User: What surface does this nanobody cover on its target, a DUF6916 domain-containing protein from Pleioneaceae?

Target: MEKFNYQTLKSMQGEKLTLKNSDDTQVELTVDEISTTQAHDDKREAFSVLLSGDKETPLAQGTYQINHQSFGEVSLFMSPNSETEYEIIINRELQE

Starting nanobody: QVQLVQSGGGLVQAGGSLRLSCAASVRIDRFTILGWYRQAPGKQRELVADIYHRDYTQYADSGKGRFTISRDNAKNTVYLQMNRLKPEDTAVYYCHAINKMDPAEEAWGQGTQVTVSS

Backbone model:
């Protein structure tokens, strides 16, 4: 979770993530866009990750296990914005 | 506390139609995802339909082409129109609301029985 951060995801535009649901079915989504919100600052990480997928394999809202060598494996809520676009939202306090 | 209050269920003959309603105690535009689930006796609760931001919708295969989810923000209500009902649609139906900005903030309706007689 700590490695799933704005700077890491910003460096990953165009890369593919592996996602699993509870049935161990794997899908790949492509990292499209990473955007901060107004709450994002040196004390709080607040950003949105947009992912793209295949129109023929739509995914529903839910918590997915997401894997990439840059951050390992995390469990995060993801929801569709359309047949091909998905969003993960991060909003957390940074420890210091 | 958010309350979702359901209505519109009941007994109907196969081939008939019902519209389920779910009214929220707060503005429903607070929720980014609204949906309907169902649970038949001895089965797990399963998704029927979701409606997302900008009215993107998804349907389970069991109701695709027969069921329509919609919302009316002015009435704080989400609907499930069910046409060409089959006995296999018999279940308790639950409305569901979640905010993707804070997924721990979710609400469920009390459930409404739909019974489809052959």
């Amino acid at each position: 979770m700590e490695k799933f951060n704005y700077q890491t995801l910003k460096s990953m535009q165009g890369e593919k993530l592996t996602l699993k649901n509870s049935d161990d079915t794997q899908v790949e989504l492509t990292v499209d866009e990473i955007s901060t919100t107004q709450a994002h600052d040196d004390k709080r990480e607040a950003f949105s990750v947009l992912l793209s997928g295949d129109k023929e394999t739509p995914l529903a809202q839910g918590t997915y296990q997401i894997n990439h060598q840059s951050f390992g494996e995390v469990s995060l809520f993801m929801s569709p914005n359309s047949e091909t676009e998905y969003e993960i939202i991060i909003n957390r306090e940074l420890q210091e | 506390q958010v309350q979702l209050v359901q209505s519109g269920g009941g007994l109907v003959q196969a081939g008939g139609s019902l519209r389920l309603s779910c009214a929220a105690s707060v503005r429903i535009d607070r929720f980014t995802i609204l949906g309907w689930y169902r649970q038949a006796p001895g089965k797990q609760r399963e998704l029927v339909a979701d409606i997302y931001h900008r009215d993107y919708t998804q349907y389970a295969d069991s109701g695709k082409g027969r069921f329509t989810i919609s919302r009316d923000n002015a009435k704080n209500t989400v609907y499930l129109q069910m046409n060409r009902l089959k006995p296999e649609d018999t279940a308790v139906y639950y409305c569901h609301a979640i905010n993707k900005m804070d997924p721990a903030e979710e609400a469920w309706g009390q459930g409404t029985q739909v019974t489809v007689s052959s």

Model: It covers a patch of strands and the neighbouring loops. The target's strands present hydrophobic F77, P80 and I89 alongside acidic E87. One loop supplies L59 to Q61, and another supplies the polar N81, S82 and E83. Numbering runs sequentially along each chain, with no antibody scheme. Every structure and outcome here comes from computation, and nothing is measured in a lab.

User: The first round changes the binder's Y to G at position 56. What happens?

Model: The modelled interaction gets much weaker. In the starting design, this CDR2 tyrosine lies against the target's P80, N81, S82 and E83. The glycine variant cannot be placed with confidence, plausibly because it removes the ring covering that stretch and makes the backbone more flexible.

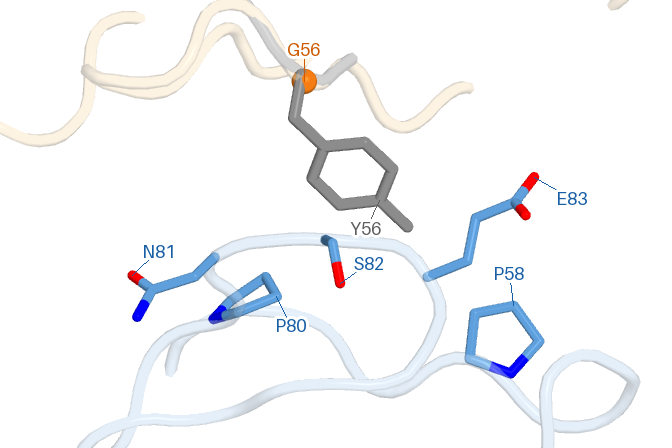
Y to G at position 56, overlaid on the earlier pose near target P80 to E83, with the old side chain gray, the new residue orange and target residues blue. Dashes in these pictures mark polar contacts in a single prediction; the text follows the consensus of the predictions, so the two can differ.

User: What about P to A at position 103?

Model: That greatly weakens the modelled interaction. P103 in CDR3 rests on the target's F77, whereas alanine yields no reliable arrangement. Proline probably offers both a nonpolar surface for the aromatic ring and a restraint on the loop's shape.

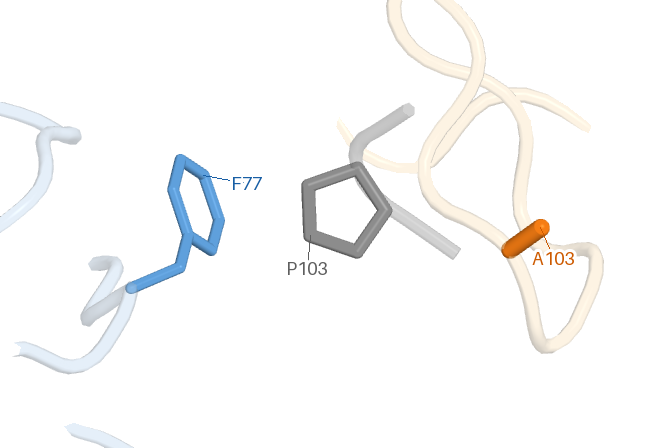
P to A at position 103, overlaid on the earlier pose beside target F77.

User: And I to K at position 33?

Model: The modelled interaction is far weaker. I33 in CDR1 sits against the target's Q61 and F77, and with lysine the binder's placement becomes uncertain. A likely cost is burying a charge where a compact hydrophobic group fits.

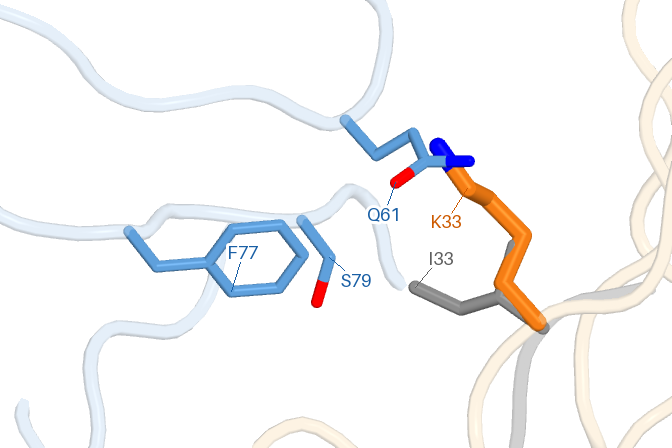
I to K at position 33, overlaid on the earlier pose near target Q61, F77 and S79.

User: How does Y to F at position 52 fare?

Model: It makes the modelled interaction much weaker. Y52 in CDR2 touches the target's Q61 and P80 and hydrogen bonds to the Q61 backbone. Phenylalanine lacks only the hydroxyl, yet gives no dependable complex, which suggests that this hydrogen bond matters.

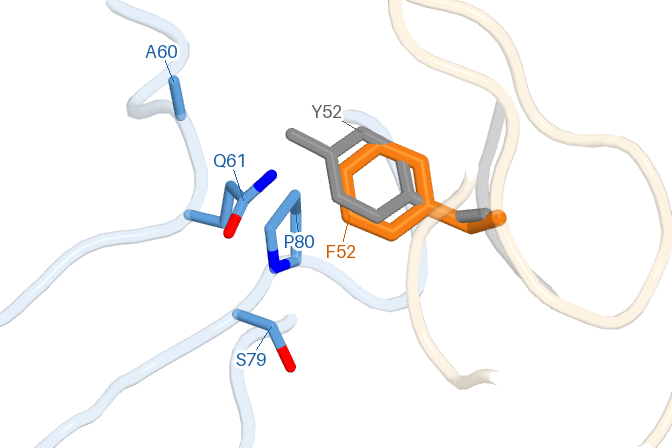
Y to F at position 52, overlaid on the earlier pose near target A60, Q61 and P80.

User: What does M to E at position 101 do?

Model: The modelled interaction gets stronger, and this variant replaces the start as the running best. Both side chains at this CDR3 position lie against the target's I89, so the contacts don't explain the gain. Glutamate may keep that contact through its carbon stem while its charged end faces water.

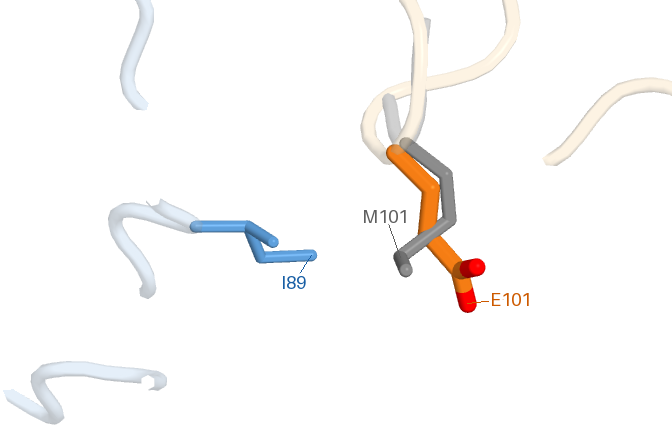
M to E at position 101, beside target I89.

User: With E101 in place, what comes of D to E at position 50?

Model: The modelled interaction stays about the same, so the running best keeps D50. Either acid at this CDR2 position hydrogen bonds to the target's Q61, and the longer glutamate also leans on it. Elsewhere, binder F31 meets target I89, binder R54 forms a salt bridge with target E85, and binder E101 hydrogen bonds to target N91. These added contacts bring no clear benefit.

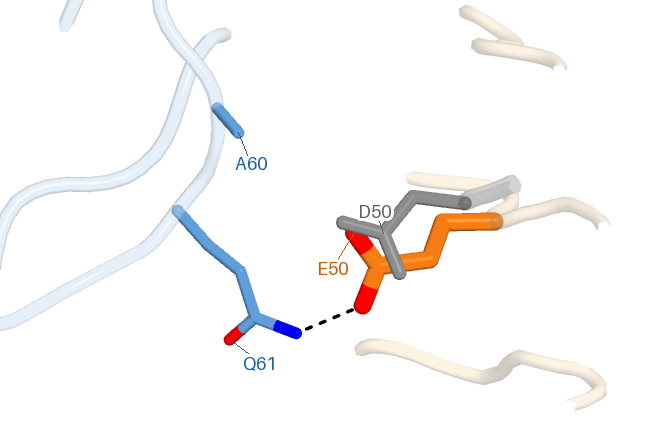
D to E at position 50, near target A60 and Q61.

User: What about T to I at position 32 together with D to Y at position 102?

Model: Together they leave the modelled interaction far weaker. Neither T32 in CDR1 nor D102 in CDR3 has a consistent target contact beforehand, and the variant has no trustworthy placement. Altered loop shape is one possibility, but this round cannot assign the loss to either change.

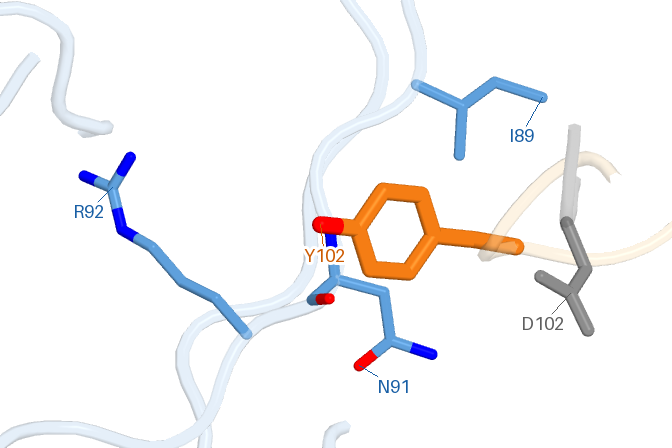
D to Y at position 102, overlaid on the earlier pose near target I89, N91 and R92.

User: And A to Y at position 104?

Model: The modelled interaction weakens sharply. A104 in CDR3 makes no lasting contact with the target, and the tyrosine complex is too uncertain to interpret. Contacts offer no explanation, though a bulky ring might disturb the neighbouring P103.

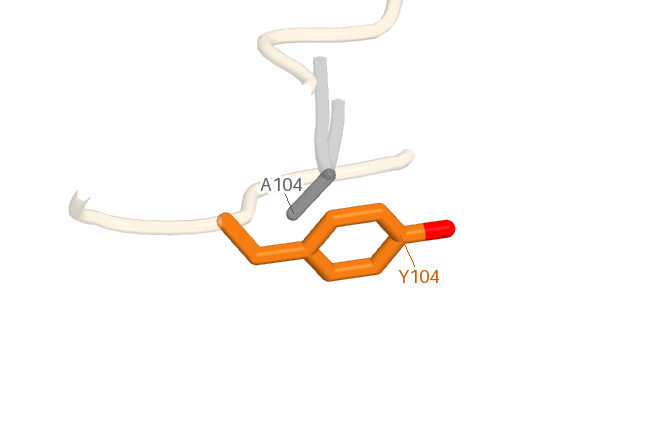
A to Y at position 104, with no target residue close enough to be drawn.

User: What follows from Y to S at position 52?

Model: A much weaker modelled interaction follows, with no settled binding position. Serine has a hydroxyl, but is probably too short to reach the target's Q61 backbone as tyrosine does. It also has no ring to lay against Q61 and P80.

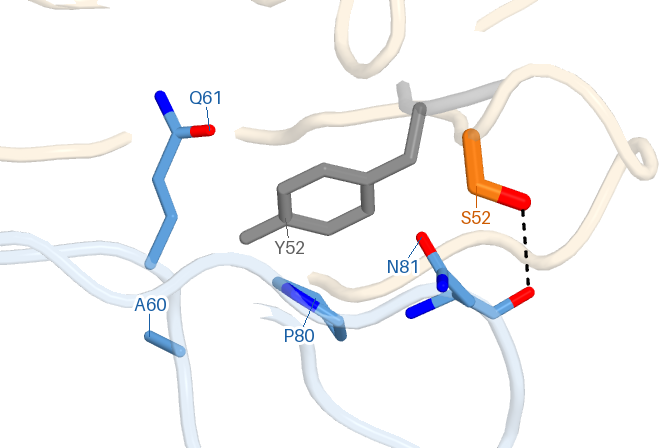
Y to S at position 52, near target A60, Q61, P80 and N81.

User: How about K to S at position 100?

Model: The modelled interaction becomes far weaker. K100 in CDR3 runs along the target's F77 and I89, hydrogen bonds to N81 and forms a salt bridge with E87. Lysine seems suited to this mixed surface because it has a long nonpolar stem and a positive tip. Serine has neither, and the variant cannot be positioned reliably.

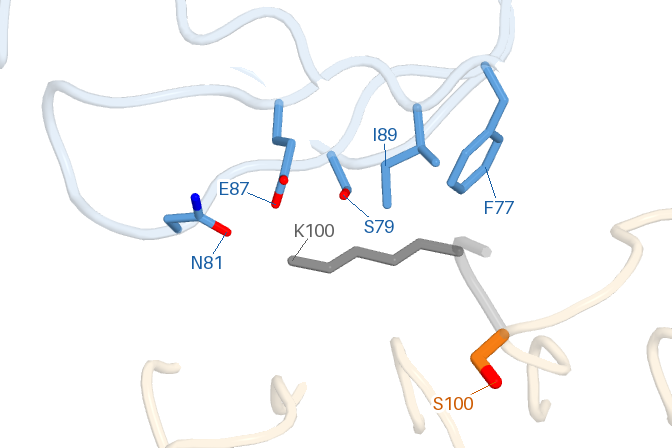
K to S at position 100, overlaid on the earlier pose near target F77, N81, E87 and I89.

User: What happens with Y to H at position 52 plus Q to Y at position 58?

Model: The pair weakens the modelled interaction greatly. Both original CDR2 residues hydrogen bond to the target's backbone, Y52 at Q61 and Q58 at L59. No convincing arrangement emerges afterwards. The replacements may miss the geometry those bonds need, although their separate effects are unknown.

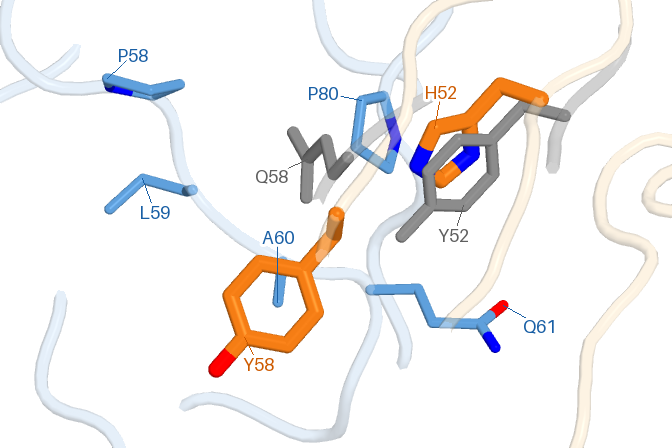
Y to H at position 52 and Q to Y at position 58, near target L59, A60, Q61 and P80.

User: And Y to D at position 56?

Model: This gives a far weaker modelled interaction. In the running best, Y56 covers the target's P80, S82 and E83, while aspartate leaves the placement unresolved. It offers much less surface, and its charge may be repelled by E83.

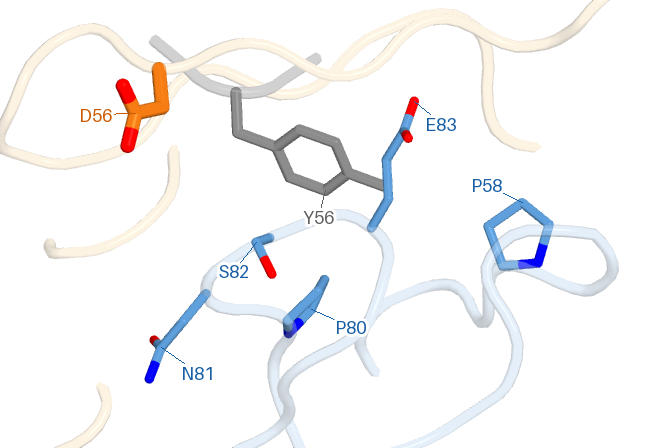
Y to D at position 56, near target P80, N81, S82 and E83.

User: What does P to V at position 103 do?

Model: The modelled interaction ends up much weaker. Proline's contact with the target's F77 gives way to an uncertain complex. Since valine and alanine are both nonpolar, hydrophobicity alone appears insufficient, and proline's ring shape or backbone restraint probably matters.

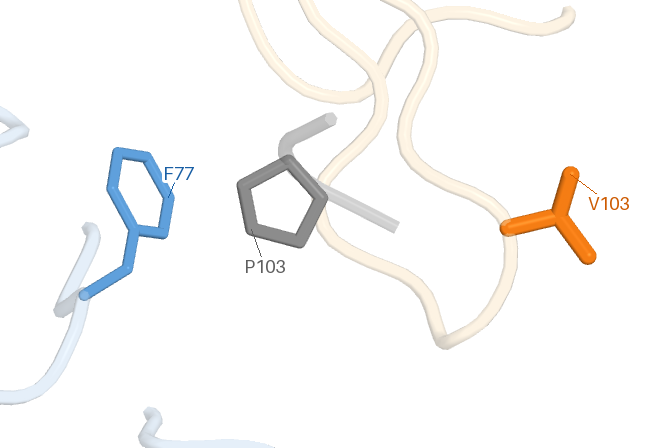
P to V at position 103, overlaid on the earlier pose beside target F77.

User: How does Y to R at position 56 turn out?

Model: It weakens the modelled interaction by a large margin. Arginine could in principle pair with the target's E83, but no dependable placement appears. With glycine, aspartate and arginine all losing, the likeliest common cause is the missing tyrosine ring over target P80 and the adjoining loop.

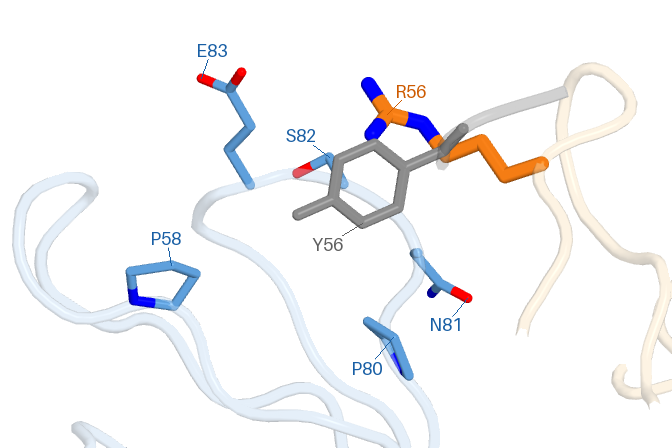
Y to R at position 56, near target P80, N81, S82 and E83.

User: What about Y to L at position 52?

Model: The modelled interaction is again much weaker, and the binder's position is unclear. Leucine's side chain cannot hydrogen bond to the target's Q61 backbone. Taken with phenylalanine and serine, this suggests that the site needs both a ring against Q61 and P80 and a hydroxyl held at its far end.

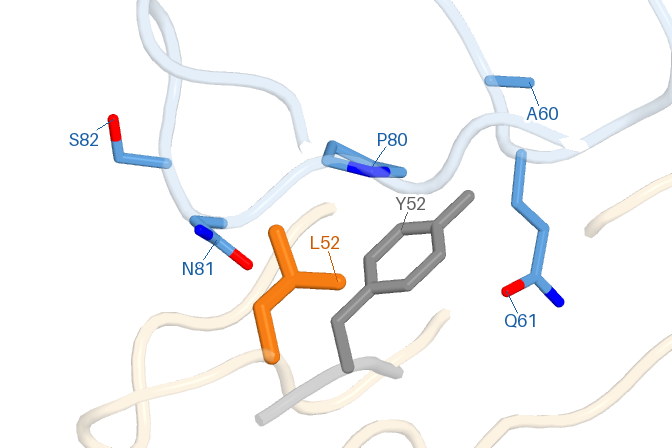
Y to L at position 52, near target A60, Q61, P80 and N81.

User: And I to Y at position 33?

Model: Tyrosine makes the modelled interaction far weaker. Isoleucine fits against the target's Q61 and F77, whereas the variant has no reliable fit. Tyrosine and lysine are both longer and more polar than isoleucine, so a snug, nonpolar space would account for both results.

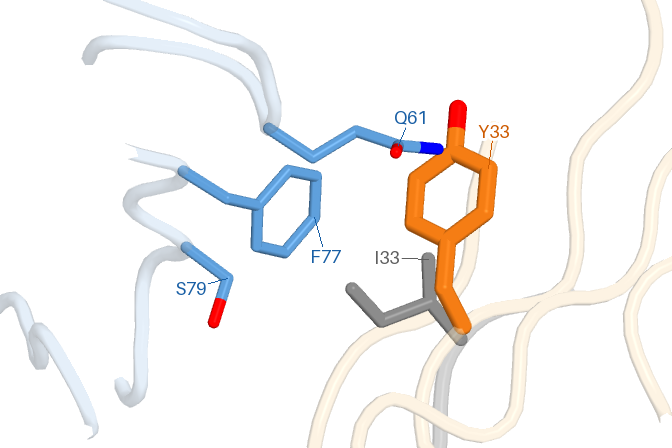
I to Y at position 33, overlaid on the earlier pose near target Q61, F77 and S79.

User: What comes of I to V at position 98 with D to Y at position 102?

Model: The modelled interaction grows stronger, and both CDR3 changes join E101 in the running best. I98 rests against the target's F77, while the smaller valine only grazes F77 and Q61. Y102 brushes the target's N91, where aspartate has no regular contact.

Such light contacts don't clearly explain the gain, and neither change can take the credit alone. Y102 also appears in the much weaker pair with I32, so the outcome depends on what accompanies it.

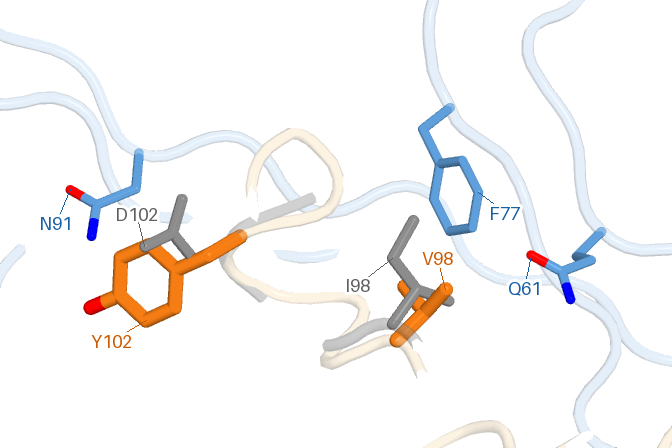
I to V at position 98 and D to Y at position 102, near target Q61, F77 and N91.

User: What does F to L at position 31 do?

Model: It strengthens the modelled interaction and is carried into the running best. F31 in CDR1 has no persistent target contact, and leucine only skims the target's I89. Elsewhere, binder R30 gains a salt bridge with target E87, binder Q58 settles against target A60, and binder V98 against target F77. The benefit may be indirect, with the smaller side chain letting the loops seat more closely.

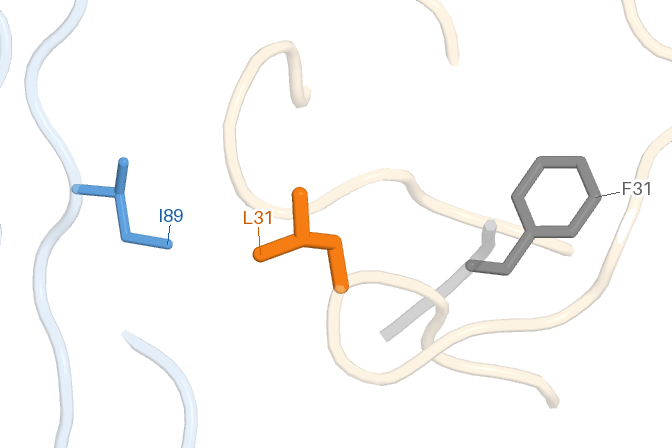
F to L at position 31 beside target I89, with the old binder overlaid on the new pose.

User: Which design is best overall?

Model: It is the one combining F to L at position 31, I to V at position 98, M to E at position 101 and D to Y at position 102. Its modelled interaction is far stronger than the starting design's, and its interface is predicted with confidence.

Final nanobody: QVQLVQSGGGLVQAGGSLRLSCAASVRIDRLTILGWYRQAPGKQRELVADIYHRDYTQYADSGKGRFTISRDNAKNTVYLQMNRLKPEDTAVYYCHAVNKEYPAEEAWGQGTQVTVSS

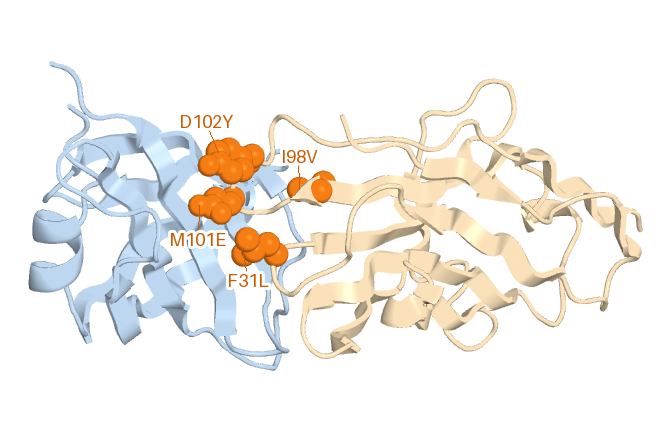
The whole final complex, with the target pale blue, the binder pale orange and the side chains that differ from the start as orange spheres.

User: What does this target want from a binder?

Model: The predictions favor compact nonpolar side chains around the target's F77, supplied by the binder's I33, V98 and P103. Next to them, they favor lysine at position 100, whose stem crosses target F77 and I89 while its tip reaches N81 and E87.

In CDR2, they favor tyrosine at position 52, with its ring and its bond to the target's Q61 backbone, and tyrosine at position 56, covering target P80 to E83. Binder D50 and Q58 add hydrogen bonds to target Q61 and the L59 backbone, and either acid serves at position 50.

The room for improvement appears to lie around this core. The predictions prefer leucine at position 31 and glutamate at 101, and support V98 and Y102 only as a pair. In the final model, binder E101 and Y102 hydrogen bond to target N91, and binder R30 pairs with target E87.

They argue against replacing the binder's Y52, Y56, K100 or P103, putting a charged or bulky residue at position 33, or placing a large ring at 104. Even losing the hydroxyl at position 52 makes the modelled interaction much weaker.